# Fitting a nanobody to an ATP synthase delta/epsilon domain

A protein surface that mixes greasy strands with charged loops poses a chemical problem: a binder must cover the hydrocarbon without stranding polar groups away from water. The target here was such a protein, an Actinomycetaceae protein containing the N-terminal domain of the ATP synthase F1 delta/epsilon subunit. Every structure and binding effect below is a computed guess, presumably reasonable but never measured.

Target sequence: MALQVSIVSRQAELFRGEATHVAIPTVTGSLGILPGRQPLLAAMQAGTVDLTLVGGGTRSIDVDEGFASVDEDEVTIVVDRQIGDQSE

Starting nanobody: QVQLQESGGGLVQAGGSLRLSCAASGRTSDILLTGWYRQAPGKERELVATILFNGHKTYADSVRGRFTIARDNAKNTVYLQMNSLNPEDTAVYYCNAVAWRSSGRGFEEYWGQGTQVTVSS

Modelled complex:
């Protein structure tokens, strides 16, 4: 199973793709999202969104504050801005 | 500077339907998410449904299939259609919106005053 992930800012789409795991920097700590998760709306603090991609690769995106919406294996992450981007 | 006004609550018999409205005014073009929460007496406030700017919808498992969230952009209004109501749906329902800050970076969150829904058996 896979998550369908979109990460967007006001200016641009930062990521669209499939992942097996997404970690987000919430105000209460890092939160991992796996396929089959119950519905979630979470506030995010500045930090790193870490993706484990279908096929085994990884992607890390440094972002400012935002929020994440998860339902039926769809993950939409809205952030104020991207700070950095590291693949692998 | 977004104001949210809920309407449409009331008393309804079990099995009945209600439609809640959340009308937004002010700087509505910056709204990226609107949602409904509810709080029953003695319980924590819980998410009911959300709708994002791109149309993506989220529902709590307890209401999926019975409630429908929809948005009318021309009226800046979000609706919650509540069907097959049962007494466990009794709560104060709050409209919530998240919007981009117009003057800089970040987000602002806005809440309505709440509307009572009471479902009698």

Numbering runs sequentially along each chain, not by an antibody scheme. Substituted residues are the binder's, and their contact partners are the target's. Each variant was built on, and compared with, the working design, the best up to that point.

## Leu33→Phe + Thr58→Ser + Phe107→Met

In CDR1, Leu33 touched Leu41 and Phe67. In CDR2, Thr58 hydrogen-bonded to Ser69, while CDR3's Phe107 covered Glu65 through Phe67, Val78 and Val79. The variant was predicted to engage the target about as strongly as the working design, and was set aside. Phe33 and Met107 kept similar partners and Ser58 bonded to Asp71 instead, suggesting an even exchange.

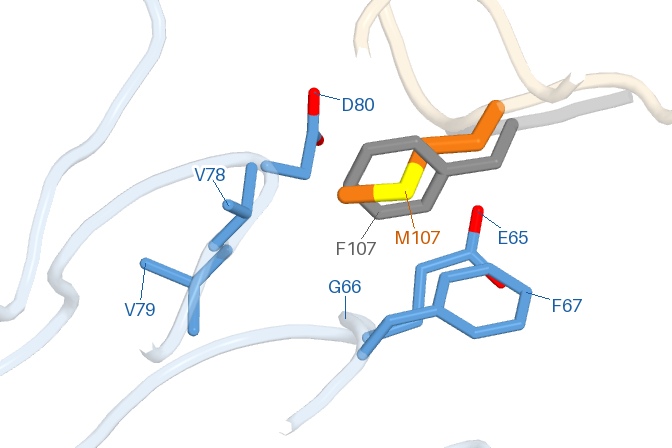
Phe107→Met near Phe67, Val78 and Val79, with the old side chain gray, the new one orange and target residues blue. Only one of the repeated predictions is pictured each time, with dashes for its possible hydrogen bonds; the description keeps to bonds found in a majority of the models.

## Leu32→Trp + Phe107→Tyr

Leu32 shared Phe67 with the binder's Phe107. This variant was expected to bind about as strongly and was not kept. Trp32 reached Val78 while Tyr107 left Val78 and Val79, so gain and loss may have cancelled.

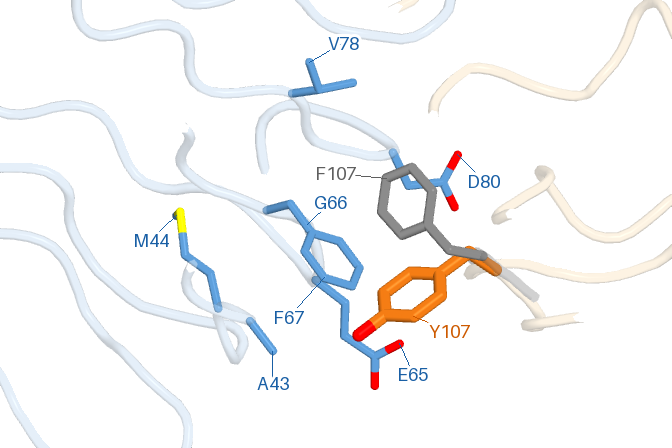
Phe107→Tyr near Glu65, Gly66 and Phe67.

## Leu33→Ile + Leu52→Asn + Arg105→Leu

Leu33 met Leu41 and Phe67, Leu52 touched Thr76, and Arg105 formed a salt bridge with Asp64. In the model, these substitutions left the binder worse at binding, and they were discarded. No reliable placement emerged, so contacts could not identify the cause.

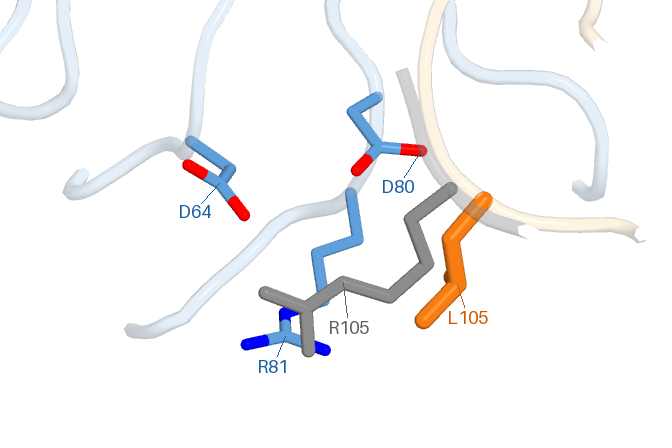
Arg105→Leu near Asp64, Asp80 and Arg81.

## Arg105→Lys

Arg105 offered a positive charge to Asp64. Introducing lysine produced no clear change in predicted binding, so arginine stayed. Lysine preserved the charge and the salt bridge, although the binder's Thr58 lost its bond to Ser69.

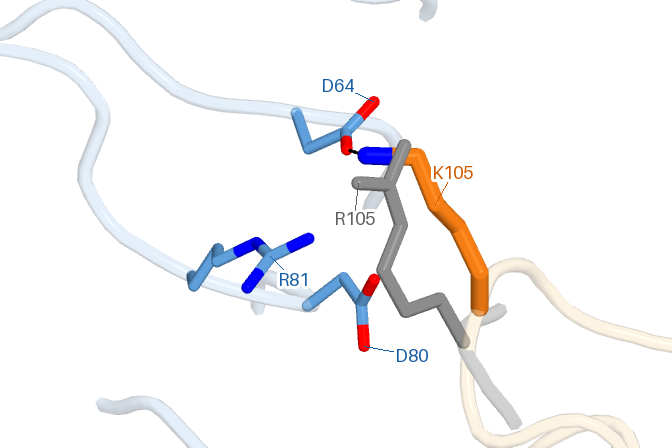
Arg105→Lys near Asp64, Asp80 and Arg81.

## Glu109→Tyr

Glu109, in CDR3, had no steady partner. The modelled association grew stronger, and this variant became the working design. Tyr109 also lacked a steady partner, but the binder's Phe107 gained a backbone hydrogen bond to Glu65. Removing a negative charge may have helped against this acidic target, though direct contacts offered no explanation.

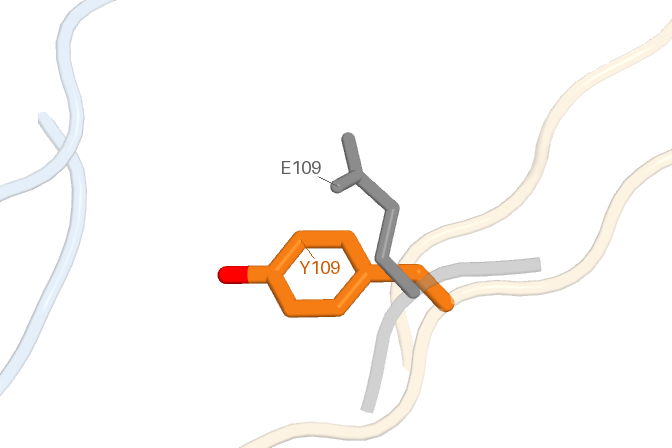
Glu109→Tyr, with no target residue close enough to draw.

## Trp100→Ile

CDR3's Trp100 spanned Ser9, Arg10 and Val78 through Asp80. The variant was predicted to engage the target less strongly and was dropped. Its position on the target became uncertain; perhaps a short, branched chain could not bridge these segments as a ring could.

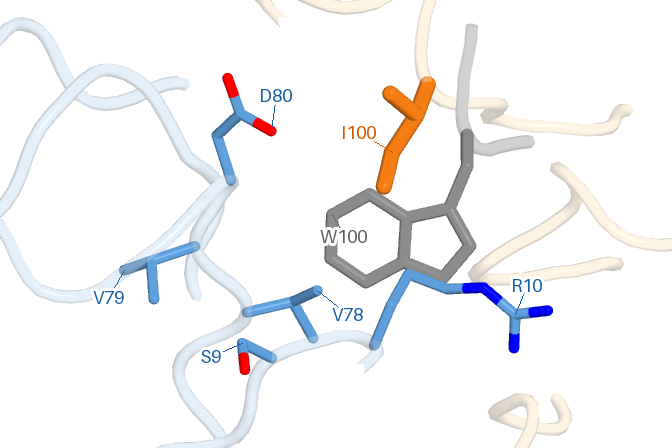
Trp100→Ile near Arg10, Val78 and Asp80.

## Tyr59→Val + Trp100→Tyr

Tyr59 made a backbone hydrogen bond to Asp71, and Trp100 lay between Arg10 and Asp80. This variant was predicted to bind more strongly, and both substitutions were carried forward. Val59 kept the backbone bond, while Tyr100 rested against Arg10 and hydrogen-bonded to the backbones of Arg10 and Val79. A ring tipped with a hydroxyl plausibly suited this polar spot, although neither substitution was tested alone.

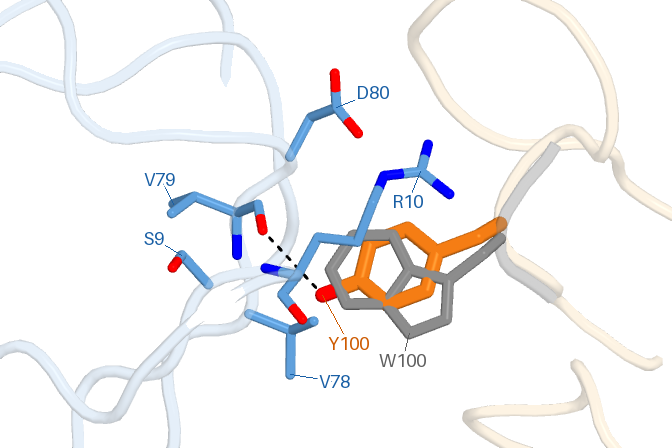
Trp100→Tyr near Arg10 and Val79.

## Thr58→Ile

Thr58 touched Pro39 and Asp71 and hydrogen-bonded to Ser69. In the model, isoleucine left the binder better at binding, and it was adopted. Ile58 lay against Leu41, Ser69 and Asp71, and the binder's Asn54 and His56 gained hydrogen bonds to Thr76. Extra nonpolar surface may have been worth more than the lost hydroxyl.

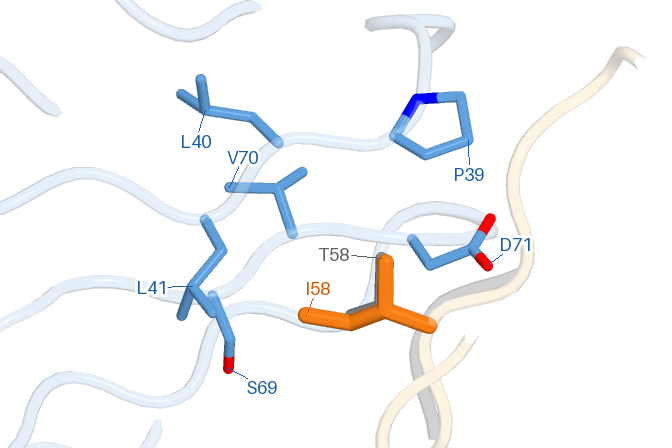
Thr58→Ile near Leu41, Ser69 and Asp71.

## Leu52→Ile + Arg105→His + Phe107→Tyr

Leu52 touched Ser69 and Thr76, Arg105 now sat near the like-charged Arg81, and Phe107 covered Glu65 through Phe67 and Val78 through Asp80. Together the substitutions produced a predicted gain in binding, and all were kept.

Ile52 reached Val78, His105 bonded to Asp80 and touched Ile83, and Tyr107 hydrogen-bonded to the backbones of Glu65 and Asp80. The binder's Ser29 and Ile31 also gained backbone bonds to Arg10. Relieved repulsion and added hydrogen bonds may both have contributed, but Tyr107 had brought no net gain alongside Trp32, so context probably mattered.

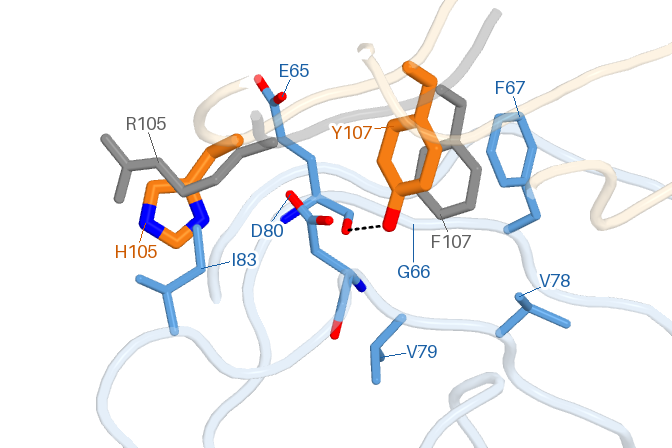
Phe107→Tyr and Arg105→His near Glu65, Asp80 and Ile83.

## Tyr107→Ile

Tyr107 linked Glu65 with Asp80 and lay against Gly66 and Phe67. The modelled association was weaker with isoleucine, so tyrosine stayed. Ile107 kept a backbone bond to Glu65 and touched only Gly66, while CDR1 lost its bonds to Arg10. Isoleucine apparently lacked the reach to span this site.

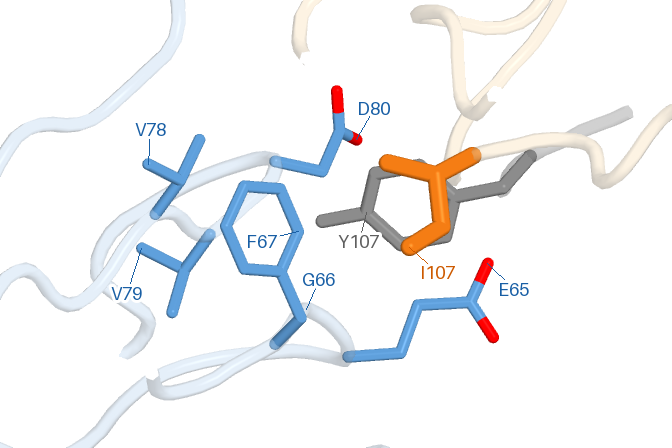
Tyr107→Ile near Glu65, Phe67 and Asp80.

## Asp30→Thr + Tyr107→Trp

Asp30 only grazed Arg10 and Arg81, whereas Tyr107 bonded to Glu65 and Asp80. The variant was predicted to engage the target far less strongly and was rejected. Thr30 found no steady partner. Trp107 covered similar ground without tyrosine's hydrogen bonds, and the binder's Tyr100 lost its bonds too. The larger ring may have disturbed CDR3, though losing an acid near arginines could also have hurt.

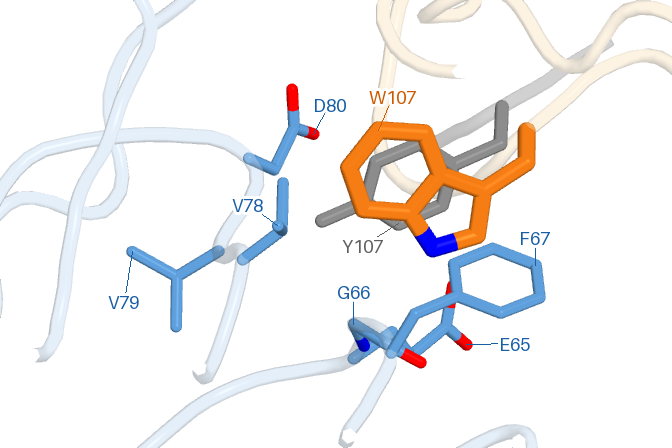
Tyr107→Trp near Glu65, Phe67, Val79 and Asp80.

## Ile58→Thr

Ile58 now rested against Ser69. The reverted variant was expected to bind far less strongly, so isoleucine remained. Thr58 regained its bond to Ser69 and touched Pro39, but the binder's Thr50 left Leu41. This again suggested that nonpolar bulk mattered more here than a hydrogen bond.

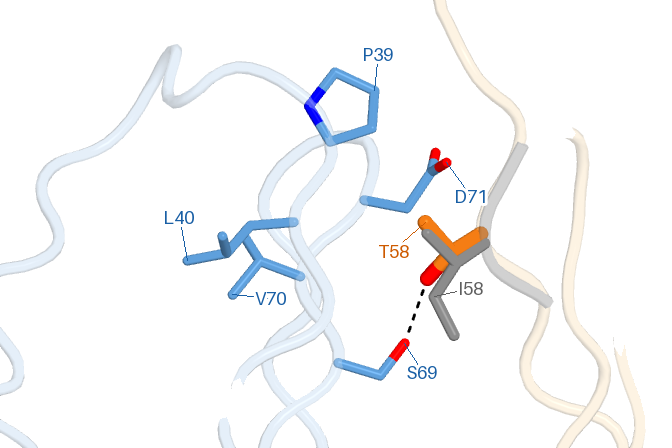
Ile58→Thr near Pro39 and Ser69.

## Ser29→Gln + Gly106→Arg

Ser29 and Gly106 made backbone hydrogen bonds to Arg10 and Asp80, respectively. In the model, the pair left the binder worse at binding and was not retained. Gln29 kept its bond, but Arg106 lost Asp80 and merely brushed Glu65, while the binder's Tyr100 lost its bond to Arg10. The loop may have needed glycine's flexibility, although that substitution was not isolated.

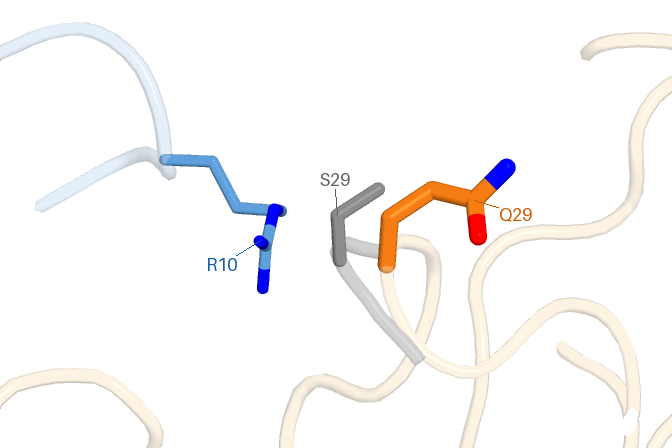
Ser29→Gln near Arg10.

## Ile52→Leu + Ser102→Gly + Tyr109→Phe

Ile52 touched Thr76 and Val78, Ser102 skimmed Arg81, and Tyr109 had by now settled against Phe67. The combination produced a large predicted loss in binding and was discarded. Leu52 and Phe109 kept their partners and Gly102 had none, yet the binder's Tyr100 and Gly106 lost bonds to Arg10 and Asp80. CDR3 may have shifted, but no single substitution could be blamed.

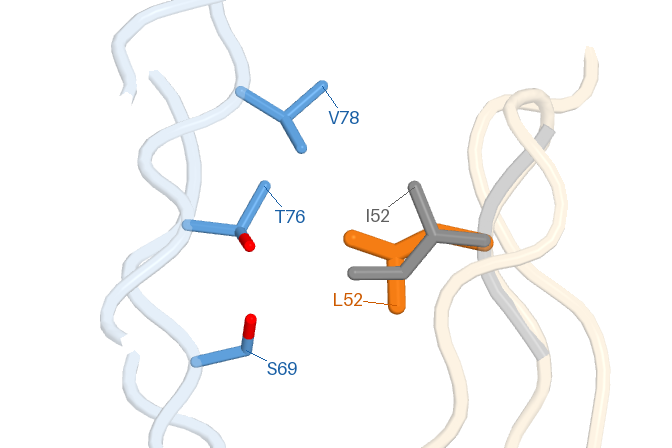
Ile52→Leu near Thr76 and Val78.

## Ile58→Met

Ile58's partner was still Ser69. With methionine, the modelled association was about as strong, and the working design stood. Met58 reached Pro39, Leu40 and Asp71, suggesting that another sizeable nonpolar chain could serve here.

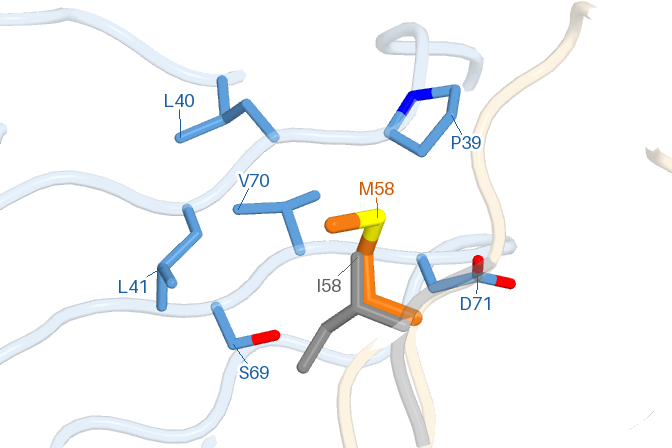
Ile58→Met near Pro39, Leu40 and Asp71.

## Ser102→Tyr

Ser102 had only a marginal contact with Arg81. The variant was predicted to engage the target about as strongly and was not adopted. Tyr102 found no steady partner, so its ring probably added nothing.

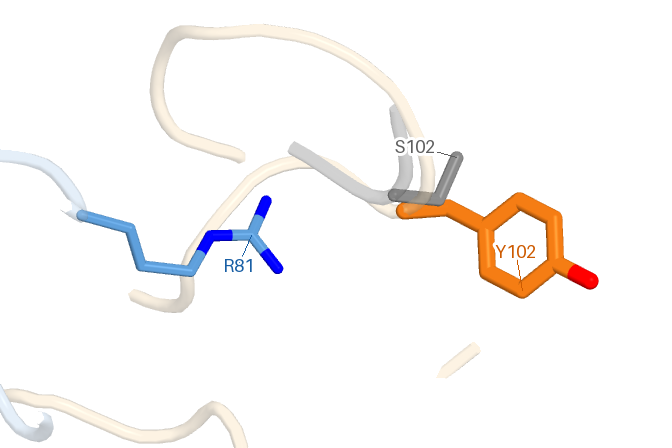
Ser102→Tyr near Arg81.

## Thr50→Tyr + Asn54→Gly + Gly104→Tyr

Thr50 sat against Leu41, Asn54 grazed Val8 and Thr76, and Gly104 lay at the edge of Arg81 and Ile83. This variant was predicted to bind far less strongly and was dropped. It gave no trustworthy complex, so crowding by either tyrosine remained only a guess.

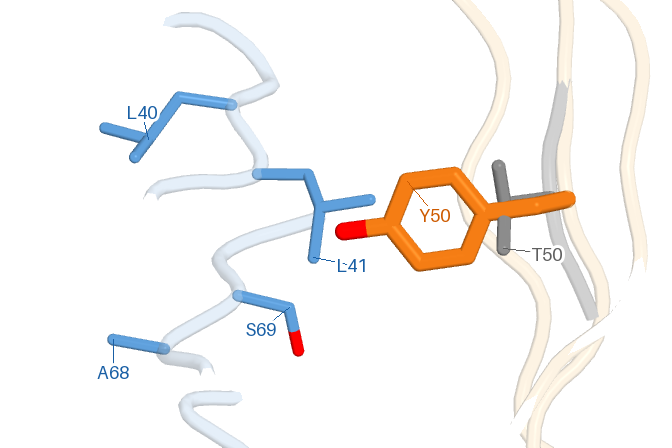
Thr50→Tyr, laid onto the earlier design's pose, near Leu40, Leu41, Ala68 and Ser69.

## Ile31→Tyr

Ile31 made a backbone hydrogen bond to Arg10. In the model, tyrosine left the binder no better or worse at binding, so isoleucine stayed. The bond survived, presumably because it did not depend on the side chain.

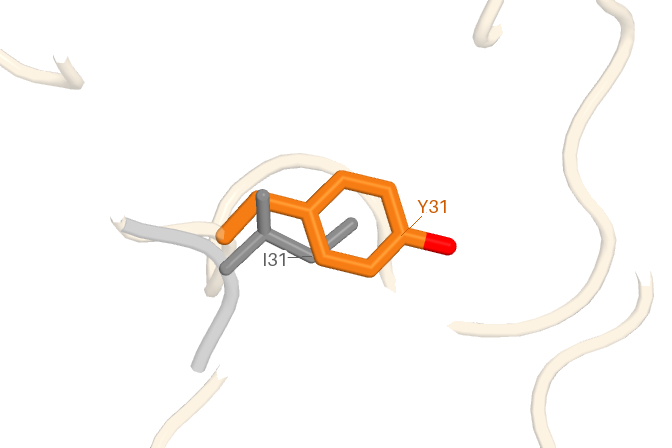
Ile31→Tyr, with no target residue close enough to draw.

## What this target wants from a binder

The best design carried Leu52→Ile + Thr58→Ile + Tyr59→Val + Trp100→Tyr + Arg105→His + Phe107→Tyr + Glu109→Tyr. Its interface was confidently modelled, and it was predicted to bind far better than the starting nanobody.

Final nanobody: QVQLQESGGGLVQAGGSLRLSCAASGRTSDILLTGWYRQAPGKERELVATIIFNGHKIVADSVRGRFTIARDNAKNTVYLQMNSLNPEDTAVYYCNAVAYRSSGHGYEYYWGQGTQVTVSS

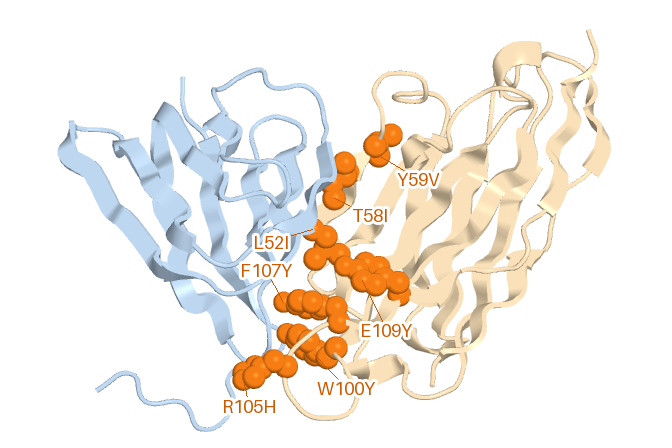
The whole final complex, with the target pale blue, the binder pale orange and side chains that differ from the start as orange spheres.

The predictions favored nonpolar cover for the target's Leu41, Phe67 and Val78, supplied by the binder's Leu32, Leu33, Ile52, Val98 and Tyr109. Binder position 58 preferred isoleucine or methionine to threonine.

At the polar rim, they favored the binder's Tyr100 and Tyr107, whose rings could cover surface while their hydroxyls reached target backbone. The binder's His105 and Gly106 held Asp80, its CDR1 backbone held Arg10, and its framework Arg64 paired with Asp71 and Glu72. Binder positions 31 and 102 tolerated tyrosine without benefit.

The predictions argued against isoleucine at binder position 100 or 107, threonine at 58 and glutamate at 109. Less certainly, since these were judged in combinations, they disfavored tryptophan at 107, replacing Gly106, and a positive charge beside the target's Arg81.